The target was ribosomal protein S18-alanine N-acetyltransferase from an unclassified Shewanella.

Target sequence: MTRQLTGLSLSDISAMASIAQQLDYPLSETSLQGCFGALYRVSGIRVVDELVGFCICQQIIDEVTLLDICVAPAYQGQGIGCQLLQDSQQAAKQANAVVIMLEVKASNLGAQRLYQKFGFEQTGKRPNYYQTPQGREDAILMDWRID

Starting minibinder sequence: MRELLKEVYEKIKNILDENFSQDDEEVTQELKEFVEELLSIVRSSEPSISTEKLMRAARKLYRDSAIIPIHRPNSDPVIEDMKEVLELIEELVS

The predicted pose of the binder on its target:
């Protein structure tokens, strides 16, 4: 199946929310509508006509924040998250950014290793930042410096 | 710039004084809009040590208020960011 990386628009919000719902990730259509302003870049990967993953980035002047990267469960483990992350890095370079920043759960070691593989380094930690069923959990702050 | 900073100051202060919770999507979206306004004001101003500090604090506030993870973040970082931004505005306009 051929994958197509494309920019997303407001017409993709329902598909994005559906992917988040499959992941038990409460990302509302209201919040997604707020991610299509001038400071945002939203990209996705389609298999045929089905959206199977997306990435939301925000750029303020020369700093990018990777706000979200989601891959539908049926398509995980196939390199789609890697492709979305690499696209985000290329877009940031083309837009003259100097850094991409992100936050990730301390327990999500898989995501942390993926980010490290693509050159992100831990820069800090937010104690007790996320609420989970087991209590509060730290967030790991990671940056990718461009040059 | 001083008058515009005072207007944004009052908007952010009102959010802080009303016991901000990041779970309130409408208030959080309002905050993001006020911080976008602040970023625009500072970006158009002449660079100084004070405006660079405010720019960094405003970027941090905006980033922290924009995060919507699956396991709701506590509001403490956003609350602390708002306090820092308000203090830096006070220093600039005093």
């Amino acid at each position: 199946m051929t994958r197509q990386l494309t920019g997303l628009s407001l017409s993709d919000i329902s598909a994005m929310a559906s992917i988040a719902q499959q992941l038990d990730y409460p990302l509302s259509e209201t919040s997604l509508q707020g991610c299509f302003g001038a400071l945002y870049r939203v990209s996705g990967i389609r298999v045929v006509d089905e959206l199977v993953g997306f990435c939301i980035c925000q750029q303020i002047i020369d700093e990018v924040t990777l706000l979200d990267i989601c891959v539908a469960p049926a398509y995980q483990g196939q390199g789609i998250g890697c492709q979305l992350l690499q696209d985000s890095q290329q877009a940031a370079k083309q837009a003259n950014a100097v850094v991409i920043m992100l936050e990730v759960k301390a327990s999500n070691l898989g995501a942390q290793r993926l980010y490290q593989k693509f050159g992100f380094e831990q820069t800090g930690k937010r104690p007790n930042y996320y609420q989970t069923p087991q209590g509060r959990e730290d967030a790991i702050l990671m940056d990718w410096r461009i040059d | 710039m001083r008058e515009l900073l005072k207007e944004v100051y009052e908007k952010i202060k009102n959010i802080l004084d009303e016991n901000f919770s990041q779970d309130d999507e409408e208030v959080t979206q309002e905050l993001k809009e006020f911080v976008e306004e602040l970023l625009s004001i500072v970006r158009s101003s002449e660079p100084s040590i004070s405006t660079e500090k405010l720019m960094r604090a405003a970027r941090k506030l905006y980033r922290d208020s924009a995060i919507i993870p699956i396991h709701r973040p506590n509001s403490d970082p956003v609350i602390e960011d708002m306090k820092e931004v308000l203090e830096l505005i006070e220093e600039l306009v005093s």

Nothing was measured experimentally; all structures and binding effects were predicted by computation.

## Variant 1

Glutamate in place of Asp81, in binder helix 4, was far superior by the score and became the template. Aspartate had made no lasting contact, whereas the longer glutamate reached target Arg126 in a salt bridge. The interface also rearranged, which may have contributed: binder Lys32 and Arg63 gained hydrogen bonds, and binder Ile70 left target Tyr25.

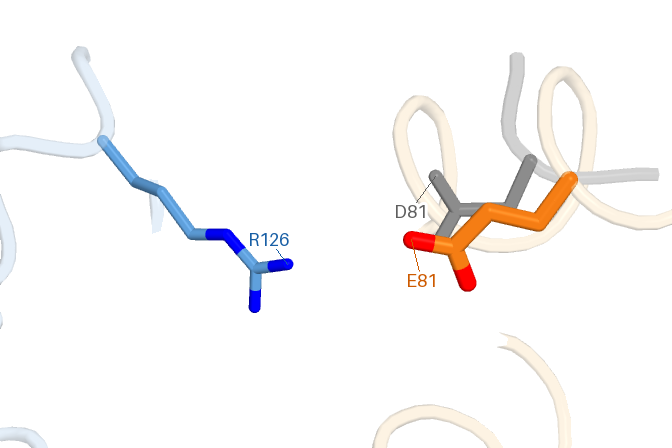
Glutamate in place of Asp81 beside target Arg126, with the old side chain gray, the new one orange and the target blue. Dashes in these pictures mark polar contacts in a single prediction; the discussion ignores those that don't recur across predictions.

## Variant 2

Arginine in place of Glu25, serine in place of Ile70 and alanine in place of Pro77 proved far inferior by the score, and the template stood. Binder Glu25 had hydrogen-bonded to target Ser28 and Ser31, Ile70 had rested against target Leu27, Cys35, Leu67 and Asp68, and Pro77 against target Arg126 and Tyr129. The variant could not be placed reliably, and no single swap could be blamed.

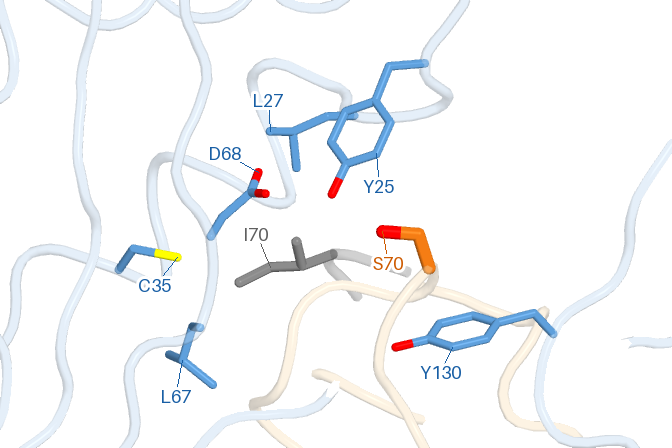
Serine in place of Ile70, overlaid on the template's pose near target Leu27, Cys35, Leu67 and Asp68.

## Variant 3

With aspartate in place of Glu25 in helix 2, the design was far inferior by the score and was dropped. Its position on the target became uncertain. Since the charge was unchanged, the hydrogen bonds to target Ser28 and Ser31 probably depended on glutamate's extra reach.

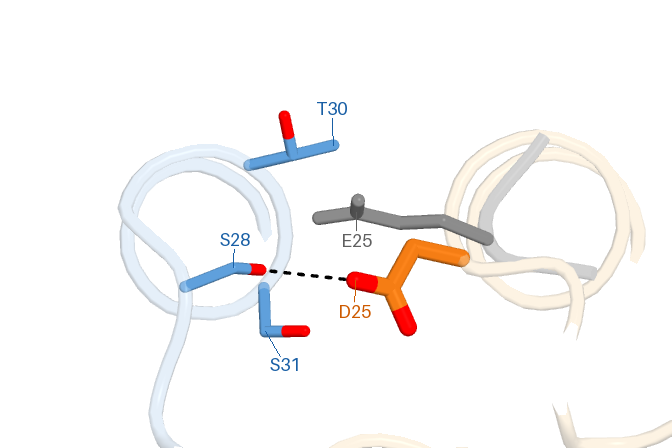
Aspartate in place of Glu25, with target Ser28, Thr30 and Ser31.

## Variant 4

This variant combined isoleucine in place of Gln29, lysine in place of Arg59 and valine in place of Ile70. Far inferior by the score, it was discarded. Binder Gln29 had only grazed the target, Arg59 had formed salt bridges with target Asp62 and Glu63, and Ile70 had covered a largely nonpolar patch. No dependable binding geometry emerged to explain the loss.

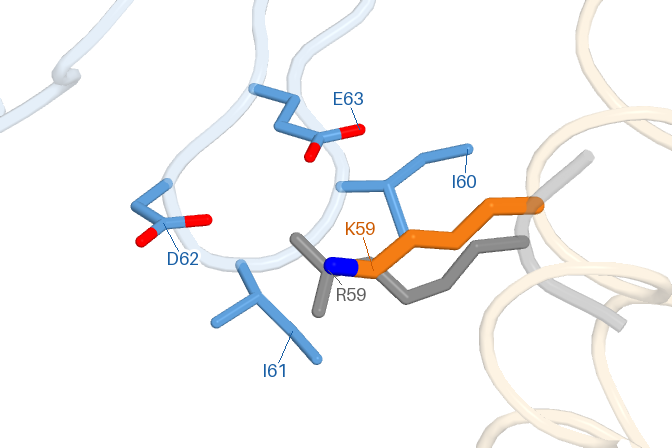
Lysine in place of Arg59, with target Ile60, Ile61, Asp62 and Glu63.

## Variant 5

In helix 3, arginine in place of Lys60, asparagine in place of Tyr62 and leucine in place of Pro69 were together superior by the score, giving a new template. Asn62 gave up tyrosine's contact with target Leu39 but hydrogen-bonded to target Gln58 and stayed against Ile60. Leu69 kept the backbone hydrogen bond to target Ser31 and extended to Gly34. Binder position 60 stayed unengaged. Either new contact could have helped, but neither was isolated.

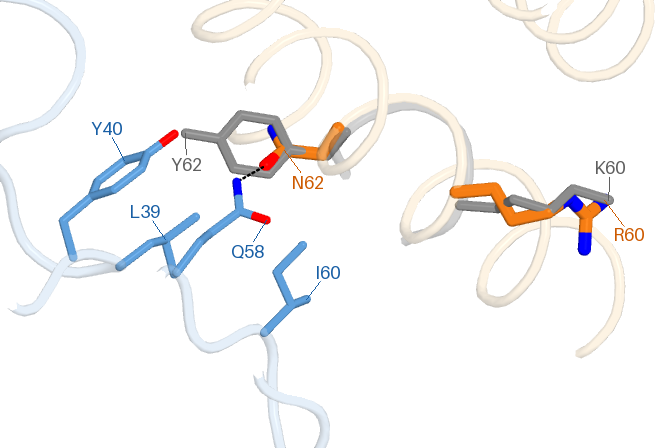
Asparagine in place of Tyr62 and arginine in place of Lys60, with target Leu39, Tyr40, Gln58 and Ile60.

## Variant 6

Valine in place of Ile70 was level with the template by the score and was not adopted. One carbon smaller, valine lost target Cys35 and Ile56 but retained Leu27, Leu67 and Asp68, which apparently sufficed.

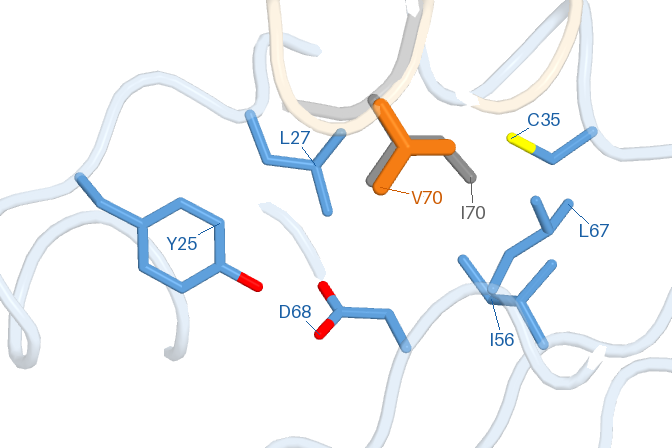
Valine in place of Ile70, with target Leu27, Cys35, Ile56, Leu67 and Asp68.

## Variant 7

Asparagine in place of Gln29, with phenylalanine in place of both Arg43 and Ile70, gave a design far inferior by the score, so the template remained. Asn29 stayed marginal, and Phe43 only brushed target Ile61, where arginine had packed. Phe70 kept isoleucine's partners and added a backbone hydrogen bond to target Tyr25, but neighboring binder Leu69 lost target Ser31 and Gly34. The bulky ring may have displaced it, though the swaps were not separated.

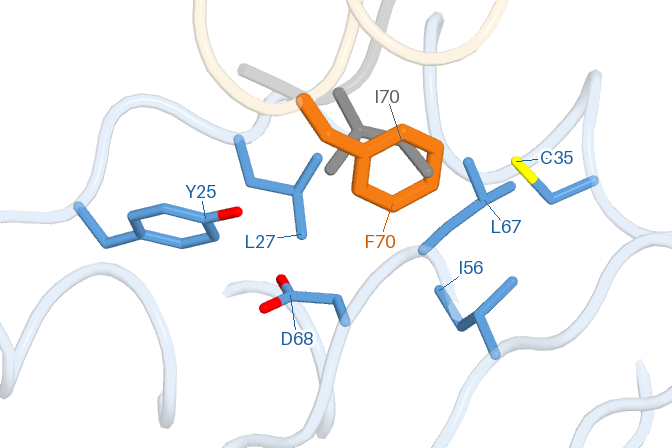
Phenylalanine in place of Ile70, with target Tyr25, Leu27, Cys35, Ile56, Leu67 and Asp68.

## Variant 8

By the score, valine in place of Ser75 made no appreciable difference, and the template kept serine. Neither side chain at this helix 4 position engaged the target consistently.

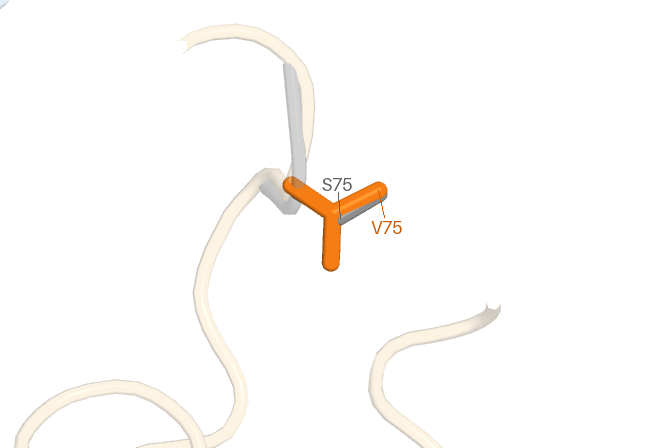
Valine in place of Ser75, with no target residue near enough to draw.

## Variant 9

Isoleucine in place of Gln29, methionine in place of Lys32 and lysine in place of Arg72 came next. The result was superior by the score and became the template. Where glutamine had skimmed target Gly34, Ile29 lay against both Thr30 and Gly34. Met32 forfeited lysine's hydrogen bonds to target Tyr40 and the Gly34 backbone, and binder position 72 remained peripheral. Better nonpolar packing may have outweighed the lost bonds, but the gain belonged to the set.

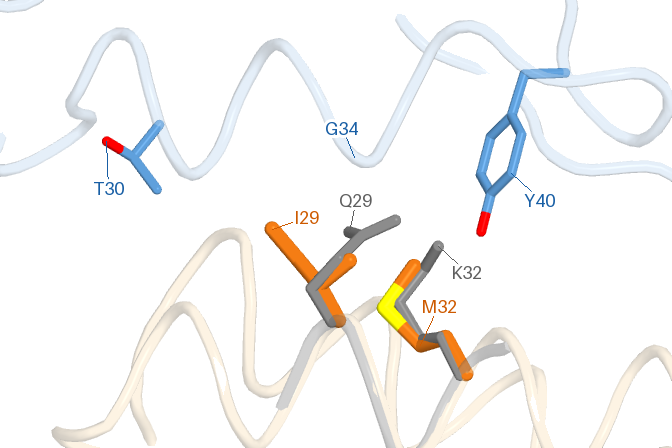
Methionine in place of Lys32 and isoleucine in place of Gln29, with target Thr30, Gly34 and Tyr40.

## Variant 10

Serine in place of Arg59 was comparable by the score and was not retained. The salt bridges to target Asp62 and Glu63 vanished, as did contact with Ile61, leaving only Ile60. Those bridges may have added little, as often happens when water competes for charged groups.

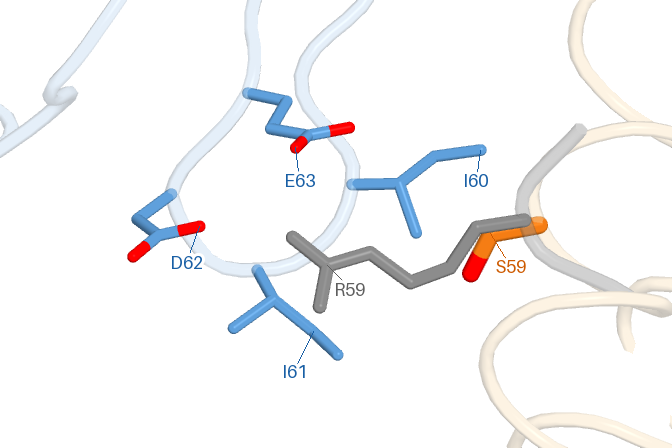
Serine in place of Arg59, with target Ile60, Ile61, Asp62 and Glu63.

## Variant 11

Leucine in place of Lys6, lysine in place of Arg59 and valine in place of Ile70 left the score about even and the template unchanged. Binder position 6, in helix 1, had no stable partner on the target either way. Lys59 kept target Ile60 and the Glu63 salt bridge, while Val70 traded target Cys35 for Leu67.

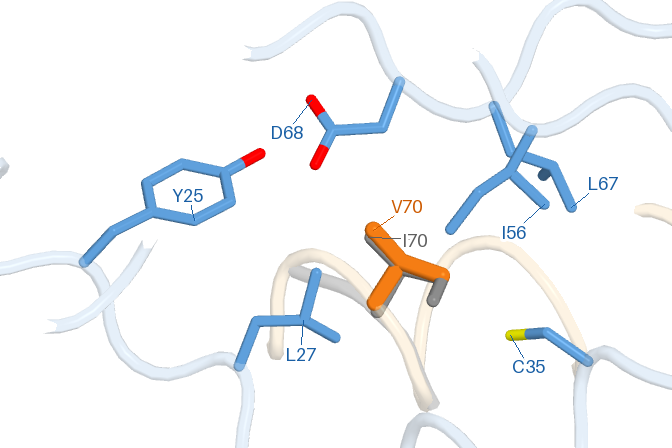
Valine in place of Ile70, with target Leu27, Cys35, Leu67 and Asp68.

## Variant 12

With isoleucine in place of Arg59, the design was on a par by the score, and arginine stayed. Like serine, isoleucine touched only target Ile60, again suggesting that the salt bridges were dispensable.

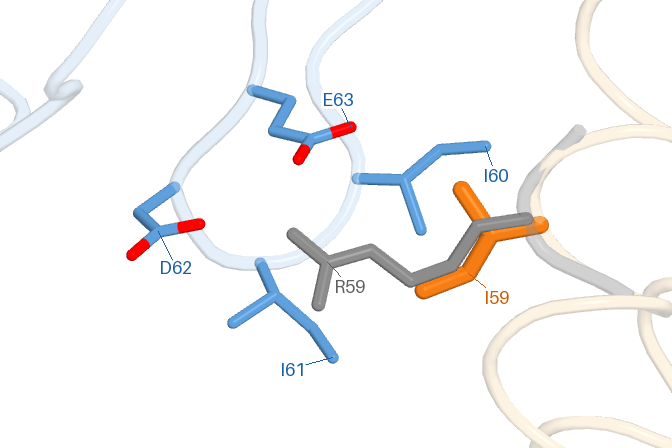
Isoleucine in place of Arg59, with target Ile60, Ile61, Asp62 and Glu63.

## Variant 13

Lysine in place of Arg59, valine in place of Ile70 and threonine in place of Pro73 roughly tied the template by the score and were not carried forward. The first two behaved much as in variant 11. In the binder loop, proline had leaned on target Tyr129; threonine also hydrogen-bonded to it and reached Tyr130. Binder Pro77 lost target Tyr129, perhaps offsetting those gains.

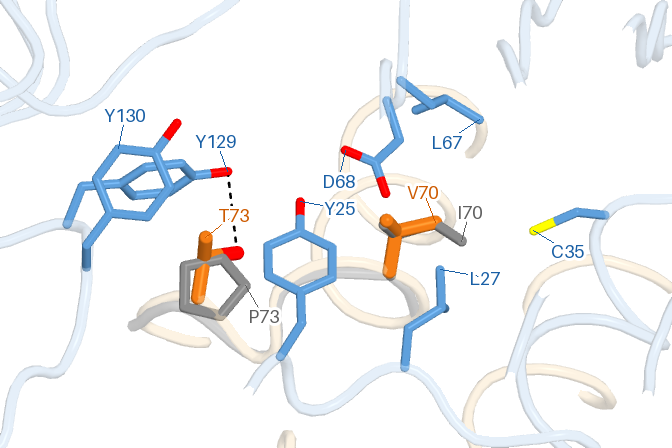
Valine in place of Ile70 and threonine in place of Pro73, with target Leu27, Leu67, Asp68, Tyr129 and Tyr130.

## Variant 14

Tyrosine in place of Pro73 was inferior by the score and was set aside. The ring kept target Tyr129 and added Tyr130, but binder Arg59 and Arg63 lost packing against target Glu63 and Met101, respectively. A large side chain in this loop may have shifted how the binder sat.

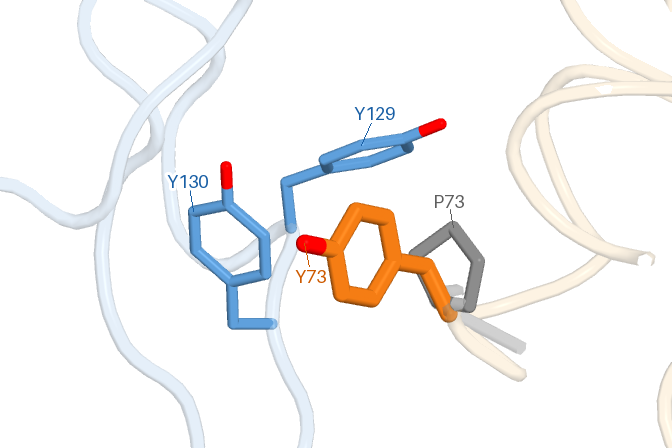
Tyrosine in place of Pro73, with target Tyr129 and Tyr130.

## Variant 15

Putting tryptophan in place of Asp64, in helix 3, made the design inferior by the score, and the template held. Aspartate had formed a salt bridge with target Arg126 despite lying near the like-charged Glu103. Tryptophan lay against both and against target Tyr129, which binder Ile67 and Pro77 no longer touched. Its bulk seemingly did not repay the lost charge pair and packing.

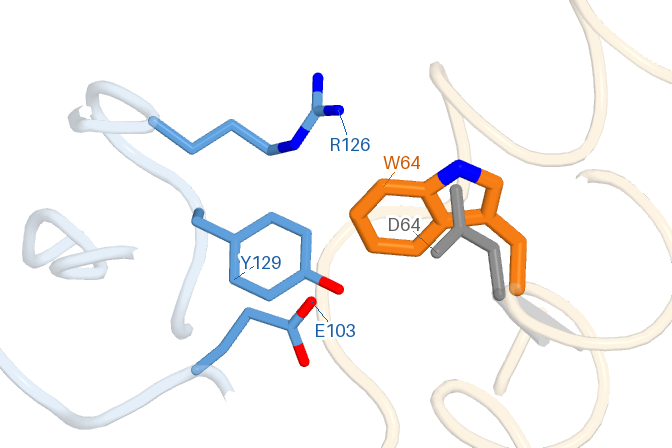
Tryptophan in place of Asp64, with target Glu103, Arg126 and Tyr129.

## Variant 16

Isoleucine in place of Pro73 came out inferior by the score and was not kept. It added target Tyr130 to proline's Tyr129 contact, while binder Pro77 lost target Tyr129. Threonine had done likewise without a net penalty, possibly because it was smaller and could hydrogen-bond, although other swaps had accompanied it.

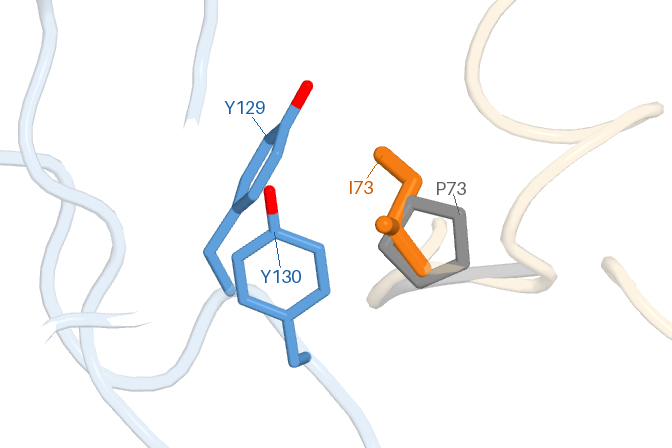
Isoleucine in place of Pro73, with target Tyr129 and Tyr130.

## The resulting design

The best design was variant 9, which included the swaps of variants 1 and 5. It was far superior to the start by the score, with a confidently predicted interface.

Final sequence: MRELLKEVYEKIKNILDENFSQDDEEVTIELMEFVEELLSIVRSSEPSISTEKLMRAARRLNRDSAIILIHKPNSDPVIEEMKEVLELIEELVS

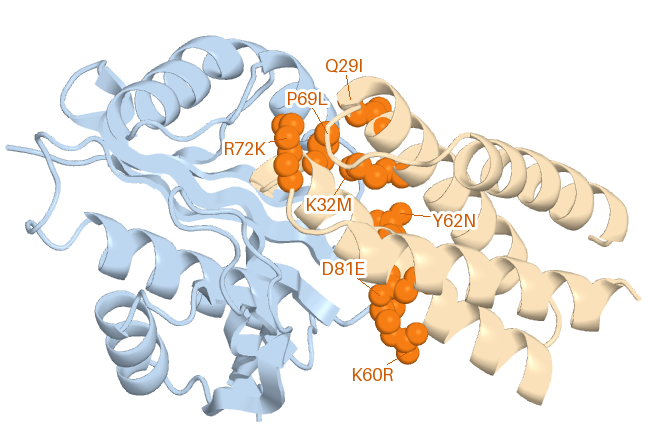
The final complex, with the target pale blue, the binder pale orange and side chains changed from the start as orange spheres.

The predictions favored an interface carried by binder helices 2 and 3 and the following loop. Its acidic positions were particular: glutamate at 25 for target Ser28 and Ser31, and aspartate at 64 for target Arg126. Glutamate at 81 brought the one large gain, although its salt bridge was not among the final contacts.

For packing, the predictions favored isoleucine or valine at binder position 70, near target Leu27, and compact proline at 73 against target Tyr129. Binder Ile29, Asn62 and Leu69 were favored only as parts of combined swaps. Position 59 accepted varied side chains, all touching target Ile60. The changes to avoid were shortening binder Glu25 and placing large hydrophobic side chains at 64 or 73, along with, less certainly, serine or phenylalanine at 70.